Mutating a minibinder against a peptidase M23 domain

The target is a peptidase M23 domain-containing protein from a viral metagenome, and the sequence used here may be just one domain of it. Its binding site combines strands, neighboring loops and a short stretch of helix, offering mostly nonpolar and aromatic side chains alongside a few polar and charged ones.

Target sequence: MLIEMLMVSTTIVEPRLPLDENFIRDNKVNNTFGLVRNQKTKNHQGWDFEAPLGSPVYAIAPFSEHASGDHPNYGLWFAYKSINSGYIYFNAHLSYITPILEGTVGSVIGNVGNTGNAVNVKPHLHFEMRTEWSPGPGLKGRVSPAKTFGSWKKYLRPADNLESTNGGRVNDPFK

Starting binder, 67 residues: QKSYAEQIEEAIAEYKALAEKFTPGNRPIGQNLADSFEAMKASMTEEDKRQFLEVMQIFLEKAKAAQ

Structure prediction before any mutation:
């Protein structure tokens, strides 16, 4: 019984999305992980969440280790290592980086933007789940968020229509 | 009539008055919204501002409901 309780308690469910659910817009393209870009000829290193410019980005896990910067392609970015899982959650195209050194679930780490190579597209959060801090190009050092956050996939695909038959995102007040 | 920028600043101030009494150890959402708006406002379109105002209204409704 105690071992079974401990084993159940080690099944980490990250307690929240990195954005407020009702701010997430329907994607017009497939912005999921892997070989999904340019008619399945180009890799995407994480998940993109379309949301209004300035939408707060939240830590989804407690952290005391973080990094941030400004990259030509990622733009303003903030990454932190989960105390619970050891994964590094990398957040890109930010408009603002919060000057925070450590955080809890729900701590604001920055805001949605369109910086870097996203300057001419709608504001969105580029979210990566990494196994190392600086994995370089391609998919190395990155894992699909679907393995842990499968329930979030519904926020990444185009809706069949814009009517309110599909749940919260179709009722987004920003449409 | 007030501009969207003026309405956003008023909404942030109202949110802070309602919601930020007890945010020790974390940077409060109200301060984040204020700082991010100041960083972005020169480059925001009027549509960007209108949408950000709607973001602020949602935070205000949540803060009022928590009273």
């Amino acid at each position: 019984m105690l071992i079974e309780m401990l084993m159940v308690s080690t099944t980490i469910v990250e307690p929240r999305l990195p954005l407020d659910e009702n701010f997430i817009r329907d994607n017009k393209v497939n912005n999921t992980f892997g070989l999904v870009r340019n008619q399945k000829t180009k890799n995407h290193q994480g998940w993109d969440f379309e949301a209004p410019l300035g939408s707060p980005v939240y830590a989804i896990a407690p952290f005391s280790e973080h990094a941030s910067g400004d990259h030509p392609n990622y733009g303003l970015w903030f990454a932190y290592k989960s105390i619970n899982s050891g994964y590094i959650y990398f957040n890109a195209h930010l408009s603002y980086i919060t000057p925070i050194l450590e955080g809890t679930v729900g701590s604001v780490i920055g805001n949605v933007g369109n910086t870097g190579n996203a300057v001419n597209v709608k504001p969105h959060l580029h979210f990566e789940m990494r196994t190392e801090w600086s994995p370089g190009p391609g998919l190395k050092g990155r894992v699909s968020p679907a393995k842990t956050f499968g329930s979030w996939k519904k926020y990444l695909r185009p809706a069949d229509n814009l009517e309110s038959t599909n749940g919260g995102r179709v009722n987004d007040p920003f449409k | 009539q007030k501009s969207y920028a003026e309405q956003i600043e008023e909404a942030i101030a109202e949110y802070k008055a309602l919601a930020e009494k007890f945010t020790p150890g974390n940077r409060p959402i109200g301060q984040n919204l204020a700082d991010s708006f100041e960083a972005m406002k020169a480059s925001m379109t009027e549509e960007d501002k209108r949408q950000f105002l709607e973001v602020m209204q949602i935070f205000l409704e949540k803060a009022k409901a928590a009273q």

All structures and effects on binding described here are computed, not measured.

The binder has three helices. Helix 2 lies against the target's Leu53, Pro56, Ser95, Tyr96, Val108 and Asn111, while helix 3 covers the target's Phe23 and Pro52 to Gly54. Each trial mutates the best binder so far, called the incumbent, and is compared with it.

Trial 1, Val55→Lys, is predicted to weaken binding. In helix 3, the valine rests between the target's Phe23 and Pro52. Lysine still touches both and adds contact with the target's Asn22, including a backbone hydrogen bond, but the binder takes a different pose. A compact nonpolar side chain probably suits these two rings better than a long, charged one.

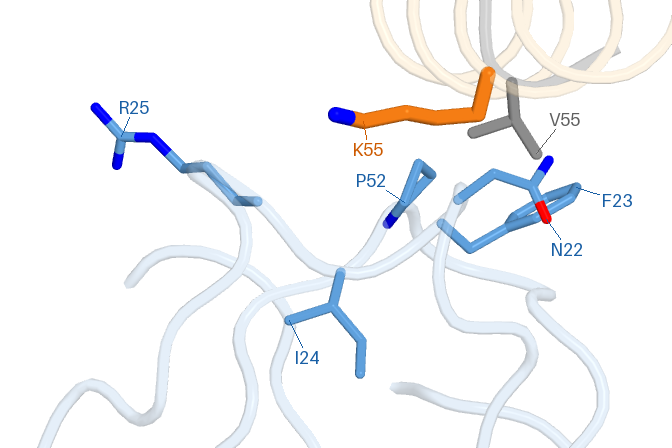
Val55→Lys near the target's Asn22, Phe23 and Pro52, with the old binder laid onto the new pose; in close-ups the old side chain is gray, the new one orange and the target's residues blue. Throughout, dashed lines are the polar contacts of just the one model drawn; the description keeps to bonds found in a majority of the models.

Trial 2 makes Val55→Asp, and predicted binding weakens greatly. The complex has no reliable pose, so there are no new contacts to read. Both charges fare worse than valine between the target's Phe23 and Pro52, aspartate perhaps more so because it lacks lysine's long hydrocarbon stem and holds its charge close to the rings.

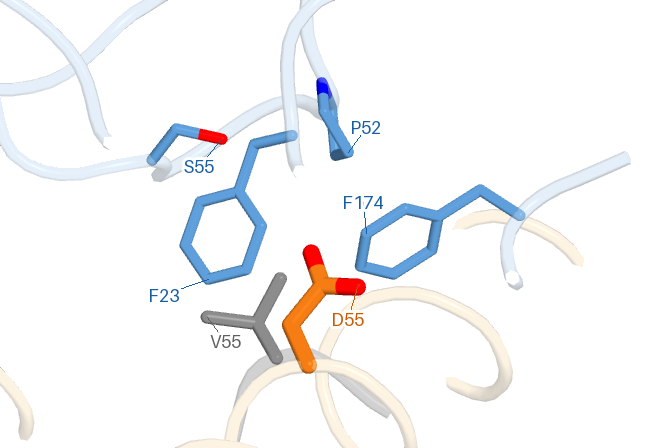
Val55→Asp, laid onto the earlier pose, near the target's Phe23, Pro52 and Ser55.

In trial 3, Gln51→Tyr is predicted to weaken binding. This helix 3 glutamine only grazes the target's Pro52, whereas tyrosine leans on the target's Arg25. Aromatic rings often pair well with arginine, but that contact evidently does not pay for replacing a slimmer, flexible amide.

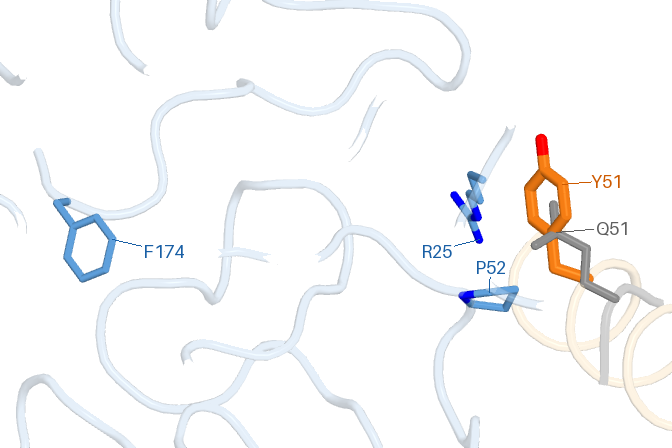
Gln51→Tyr with the target's Arg25, Pro52 and Phe174.

Trial 4 tests Leu33→Phe, which is predicted to weaken binding sharply. From helix 2, the leucine presses against the target's Pro56; with phenylalanine, the binder cannot be placed with confidence. Both residues are hydrophobic, so the likely trouble is fitting a larger, rigid ring into the same space.

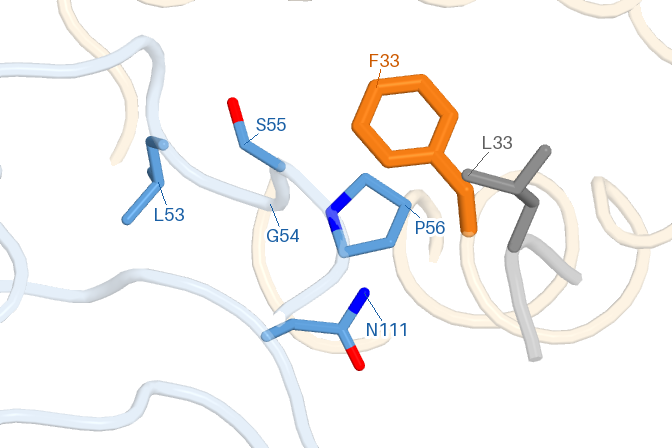
Leu33→Phe beside the target's Gly54, Ser55 and Pro56.

Trial 5 combines Asn32→Phe with Phe52→Leu, and the pair is predicted to weaken binding greatly. The binder's Asn32, in helix 2, touches the target's Val108 and hydrogen-bonds to its Asn111, while Phe52, in helix 3, covers the target's Gly54. The variant has no dependable pose. Losing the amide or shrinking the cover over the glycine could each hurt, and this trial cannot separate them.

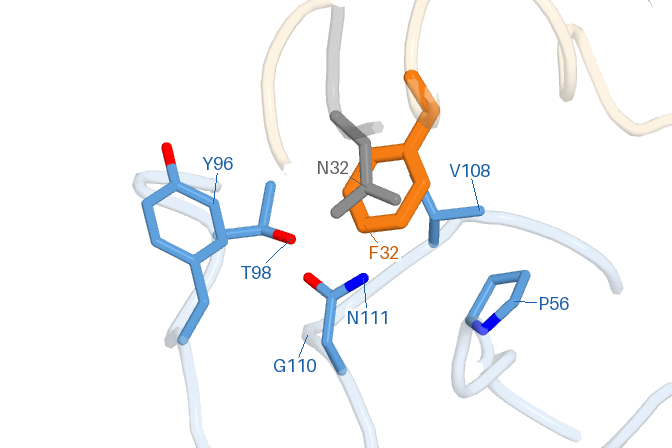
Asn32→Phe among the target's Tyr96, Thr98, Val108 and Asn111.

Trial 6 pairs Pro28→Arg with Ser36→Ala, both in helix 2, and is predicted to strengthen binding greatly. Neither residue at position 28 holds a lasting contact with the target. Ser36 touches the target's Tyr96 and hydrogen-bonds to its Asn111; alanine keeps only the tyrosine contact. Elsewhere, the binder's Gln51 gains a hydrogen bond to the backbone of the target's Leu53, and the binder's Met44 leaves that leucine.

Alanine favors helices and offers the tyrosine ring a small nonpolar surface, while replacing proline frees the backbone near the start of the helix. Either could help, so the credit stays with the pair. Both mutations are carried forward in the new incumbent.

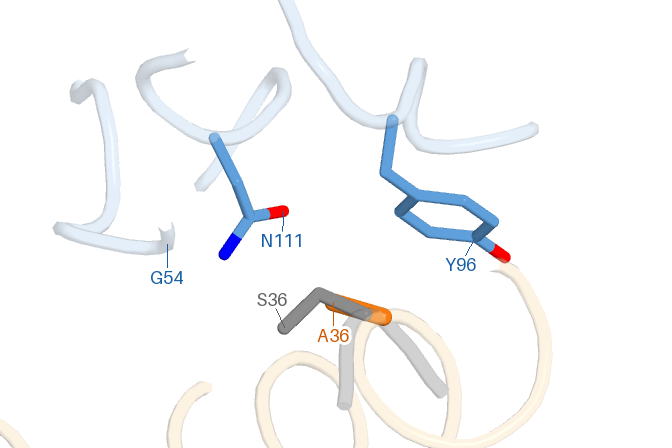
Ser36→Ala with the target's Gly54, Tyr96 and Asn111.

Trial 7, Glu10→Asp, is predicted to weaken binding greatly. The glutamate sits in helix 1 with no persistent target contact, yet the variant's placement becomes uncertain. Interface contacts do not explain this. Aspartate keeps the charge but is a poorer helix former, so the cost may lie in the binder's own fold.

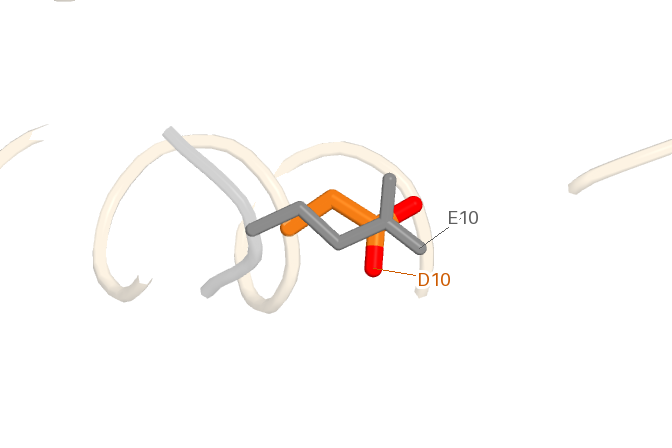
Glu10→Asp, laid onto the earlier pose, with no target residue close enough to draw.

With Ile29→Gln in trial 8, predicted binding is much weaker. The helix 2 isoleucine lies against the target's Tyr58. Glutamine instead hydrogen-bonds to the backbone of the target's Gly106 and Val108 and touches its Ser107 and Val108. The binder's Asn32, Leu33 and Met40 pick up new contacts, but Asn32 loses the target's Val108 and Asn111, and the binder's Gln51 loses its backbone bond. The new hydrogen bonds seem a poor trade for nonpolar packing and the established polar links.

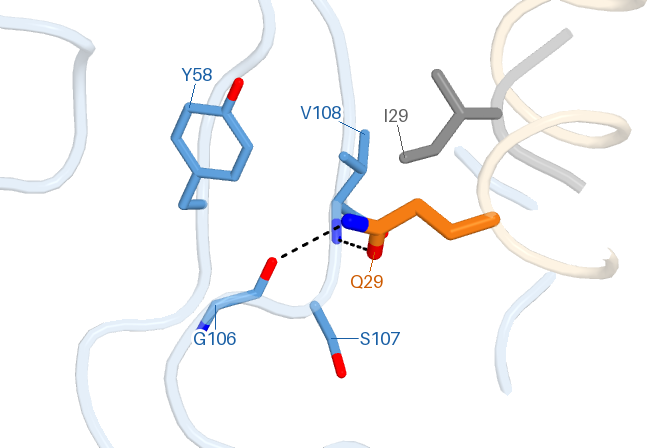
Ile29→Gln near the target's Tyr58, Gly106, Ser107 and Val108, with the old binder laid onto the new pose.

Trial 9 makes Tyr4→Asp and Tyr15→Phe, which together are predicted to weaken binding severely. Both tyrosines belong to helix 1 and neither regularly touches the target, so contacts cannot say why no trustworthy pose emerges. One mutation swaps a ring for a charge and the other removes a hydroxyl; this result alone cannot divide the blame.

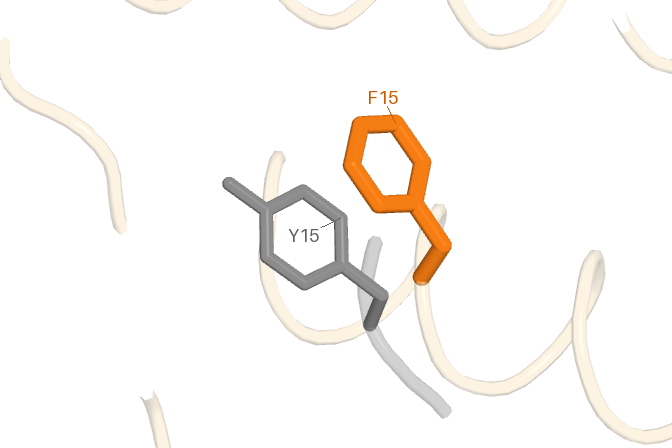
Tyr15→Phe, laid onto the earlier pose, with no target residue within drawing range.

In trial 10, Met40→Asn with Gln51→Ile is predicted to weaken binding. Position 40, in helix 2, stays against the target's Ser95, and asparagine adds a hydrogen bond to its backbone. Isoleucine at 51 touches the target's Pro52 but cannot make glutamine's hydrogen bond to the target's Leu53. The binder's Val55 also loses contact with the target's Ser55. Losing the glutamine amide would fit trial 3, though losing methionine's nonpolar bulk may matter too.

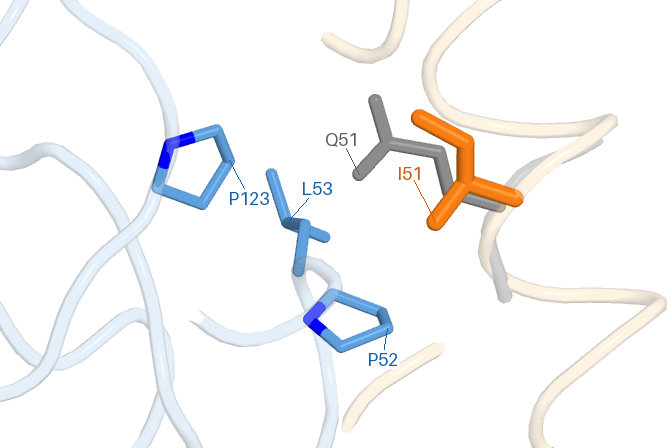
Gln51→Ile beside the target's Pro52, Leu53 and Pro123.

Trial 11 tries Lys62→Asn, and a large weakening of binding is predicted. Late in helix 3, the lysine forms a salt bridge with the target's Asp20 and rests against its Asn22. The variant settles into no clear pose. Short and neutral, asparagine cannot supply that charge pair, which is the probable cost.

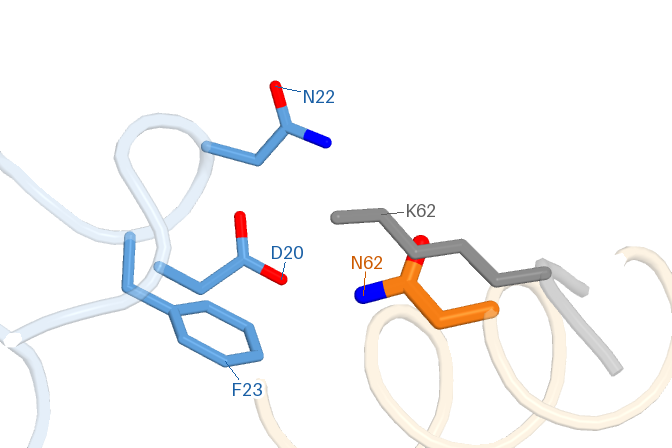
Lys62→Asn, laid onto the earlier pose, near the target's Asp20, Asn22 and Phe23.

Phe59→Ile, in trial 12, is predicted to weaken binding greatly. The helix 3 phenylalanine touches both Phe23 and Pro56 of the target, and with isoleucine the arrangement of the complex is uncertain. A shorter, branched side chain may be unable to span the two as a flat ring does.

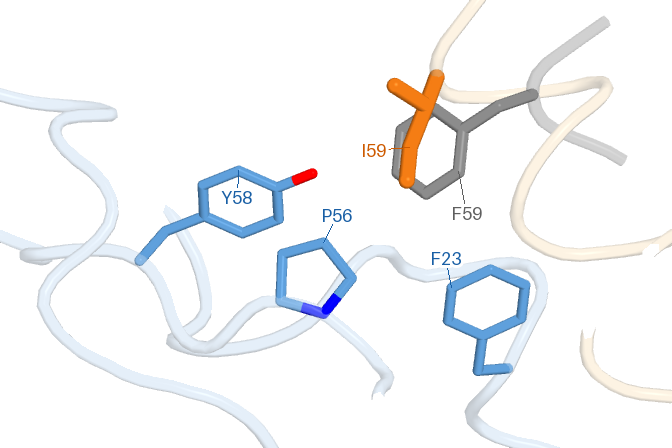
Phe59→Ile with the target's Phe23, Pro56 and Tyr58.

Trial 13 makes Ile29→Leu, and predicted binding is far weaker. The incumbent's isoleucine meets the target's Tyr58, but the leucine variant gives no reliable pose. Leucine has the same size and differs in where it branches. Taken with the glutamine trial, this suggests that the position needs isoleucine's shape as well as its nonpolar character.

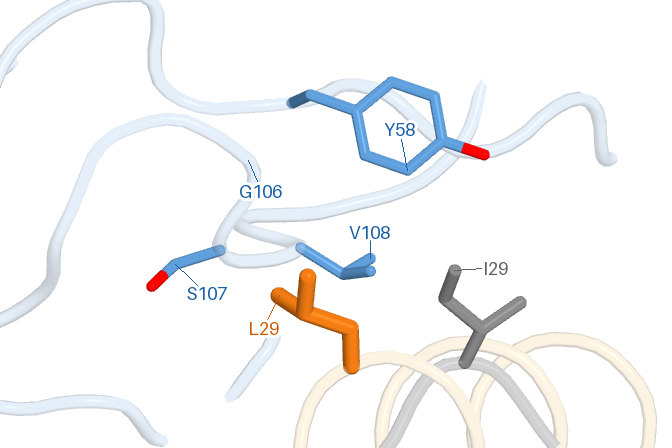
Ile29→Leu, laid onto the earlier pose, near the target's Tyr58, Ser107 and Val108.

In trial 14, Asp35→Leu is predicted to weaken binding substantially. The helix 2 aspartate lies against the target's Tyr96, and with leucine the binder finds no well-defined position. That contact does not explain the loss, since leucine normally sits comfortably on a ring. The position may be exposed enough to prefer a polar residue.

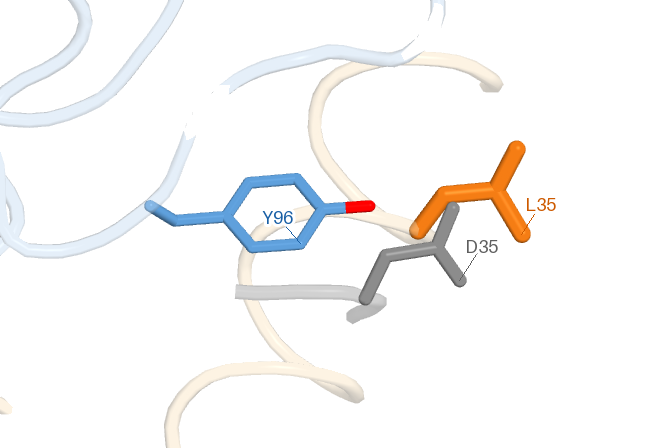
Asp35→Leu next to the target's Tyr96.

Trial 15, Tyr15→Phe by itself, is predicted to strengthen binding. Neither ring keeps up contact with the target from this helix 1 position, so the gain is presumably indirect, perhaps through better packing inside the binder without the hydroxyl. The result also points to Tyr4→Asp, alone or in combination, as the problem in trial 9. Phe15 is carried forward in the new incumbent.

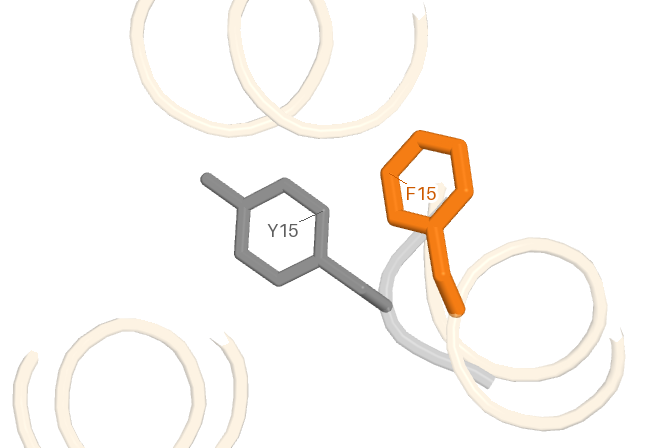
Tyr15→Phe, with no target residue near enough to be shown.

Trial 16 tests Asn32→Ile, which is predicted to weaken binding greatly. Asparagine touches the target's Val108 and hydrogen-bonds to its Asn111; the isoleucine variant cannot be positioned with confidence. A hydrophobic residue might suit the valine but cannot make that bond. This agrees with trials 5 and 8, although the mutation at 52 in trial 5 may have had its own cost.

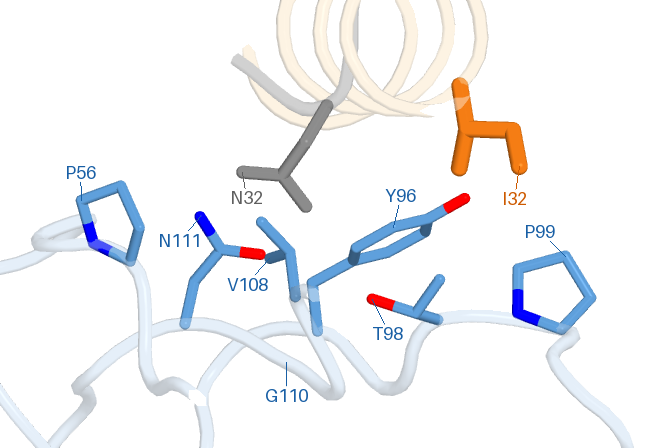
Asn32→Ile, laid onto the earlier pose, near the target's Thr98, Val108 and Asn111.

The best design overall comes from trial 15 and carries Tyr15→Phe, Pro28→Arg and Ser36→Ala. It is predicted to bind much more strongly than the starting binder, with a confidently modelled interface.

Final binder: QKSYAEQIEEAIAEFKALAEKFTPGNRRIGQNLADAFEAMKASMTEEDKRQFLEVMQIFLEKAKAAQ

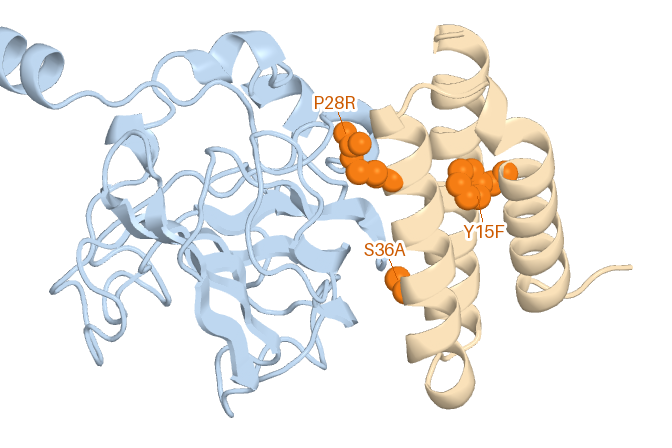
The final complex, with the target pale blue, the binder pale orange and the side chains that differ from the start as orange spheres.

For this target, the predictions favor closely fitted nonpolar side chains on helices 2 and 3. The binder's Ile29 meets the target's Tyr58, Leu33 meets its Pro56, and Val55 and Ile58 meet its Phe23. The small Ala36 and Ala39 face the target's Tyr96, while Met40 and Phe52 cover its Leu53 and Gly54, though none of these was tested alone. Phe59 and Asp35 are worth keeping even though they are not among the final model's main contacts.

The predictions also favor a few specific polar partners: the binder's Asn32 for the target's Asn111, Gln51 for the backbone of its Leu53, and Lys62 for its Asp20. The binder's Glu54 adds an untested salt bridge to the target's Arg25. Away from the interface, they favor Phe15, Glu10 and probably Tyr4. They argue against charge at binder position 55, hydrophobic replacements at 32, 35 or 51, and even modest changes of shape at 29, 33 or 59.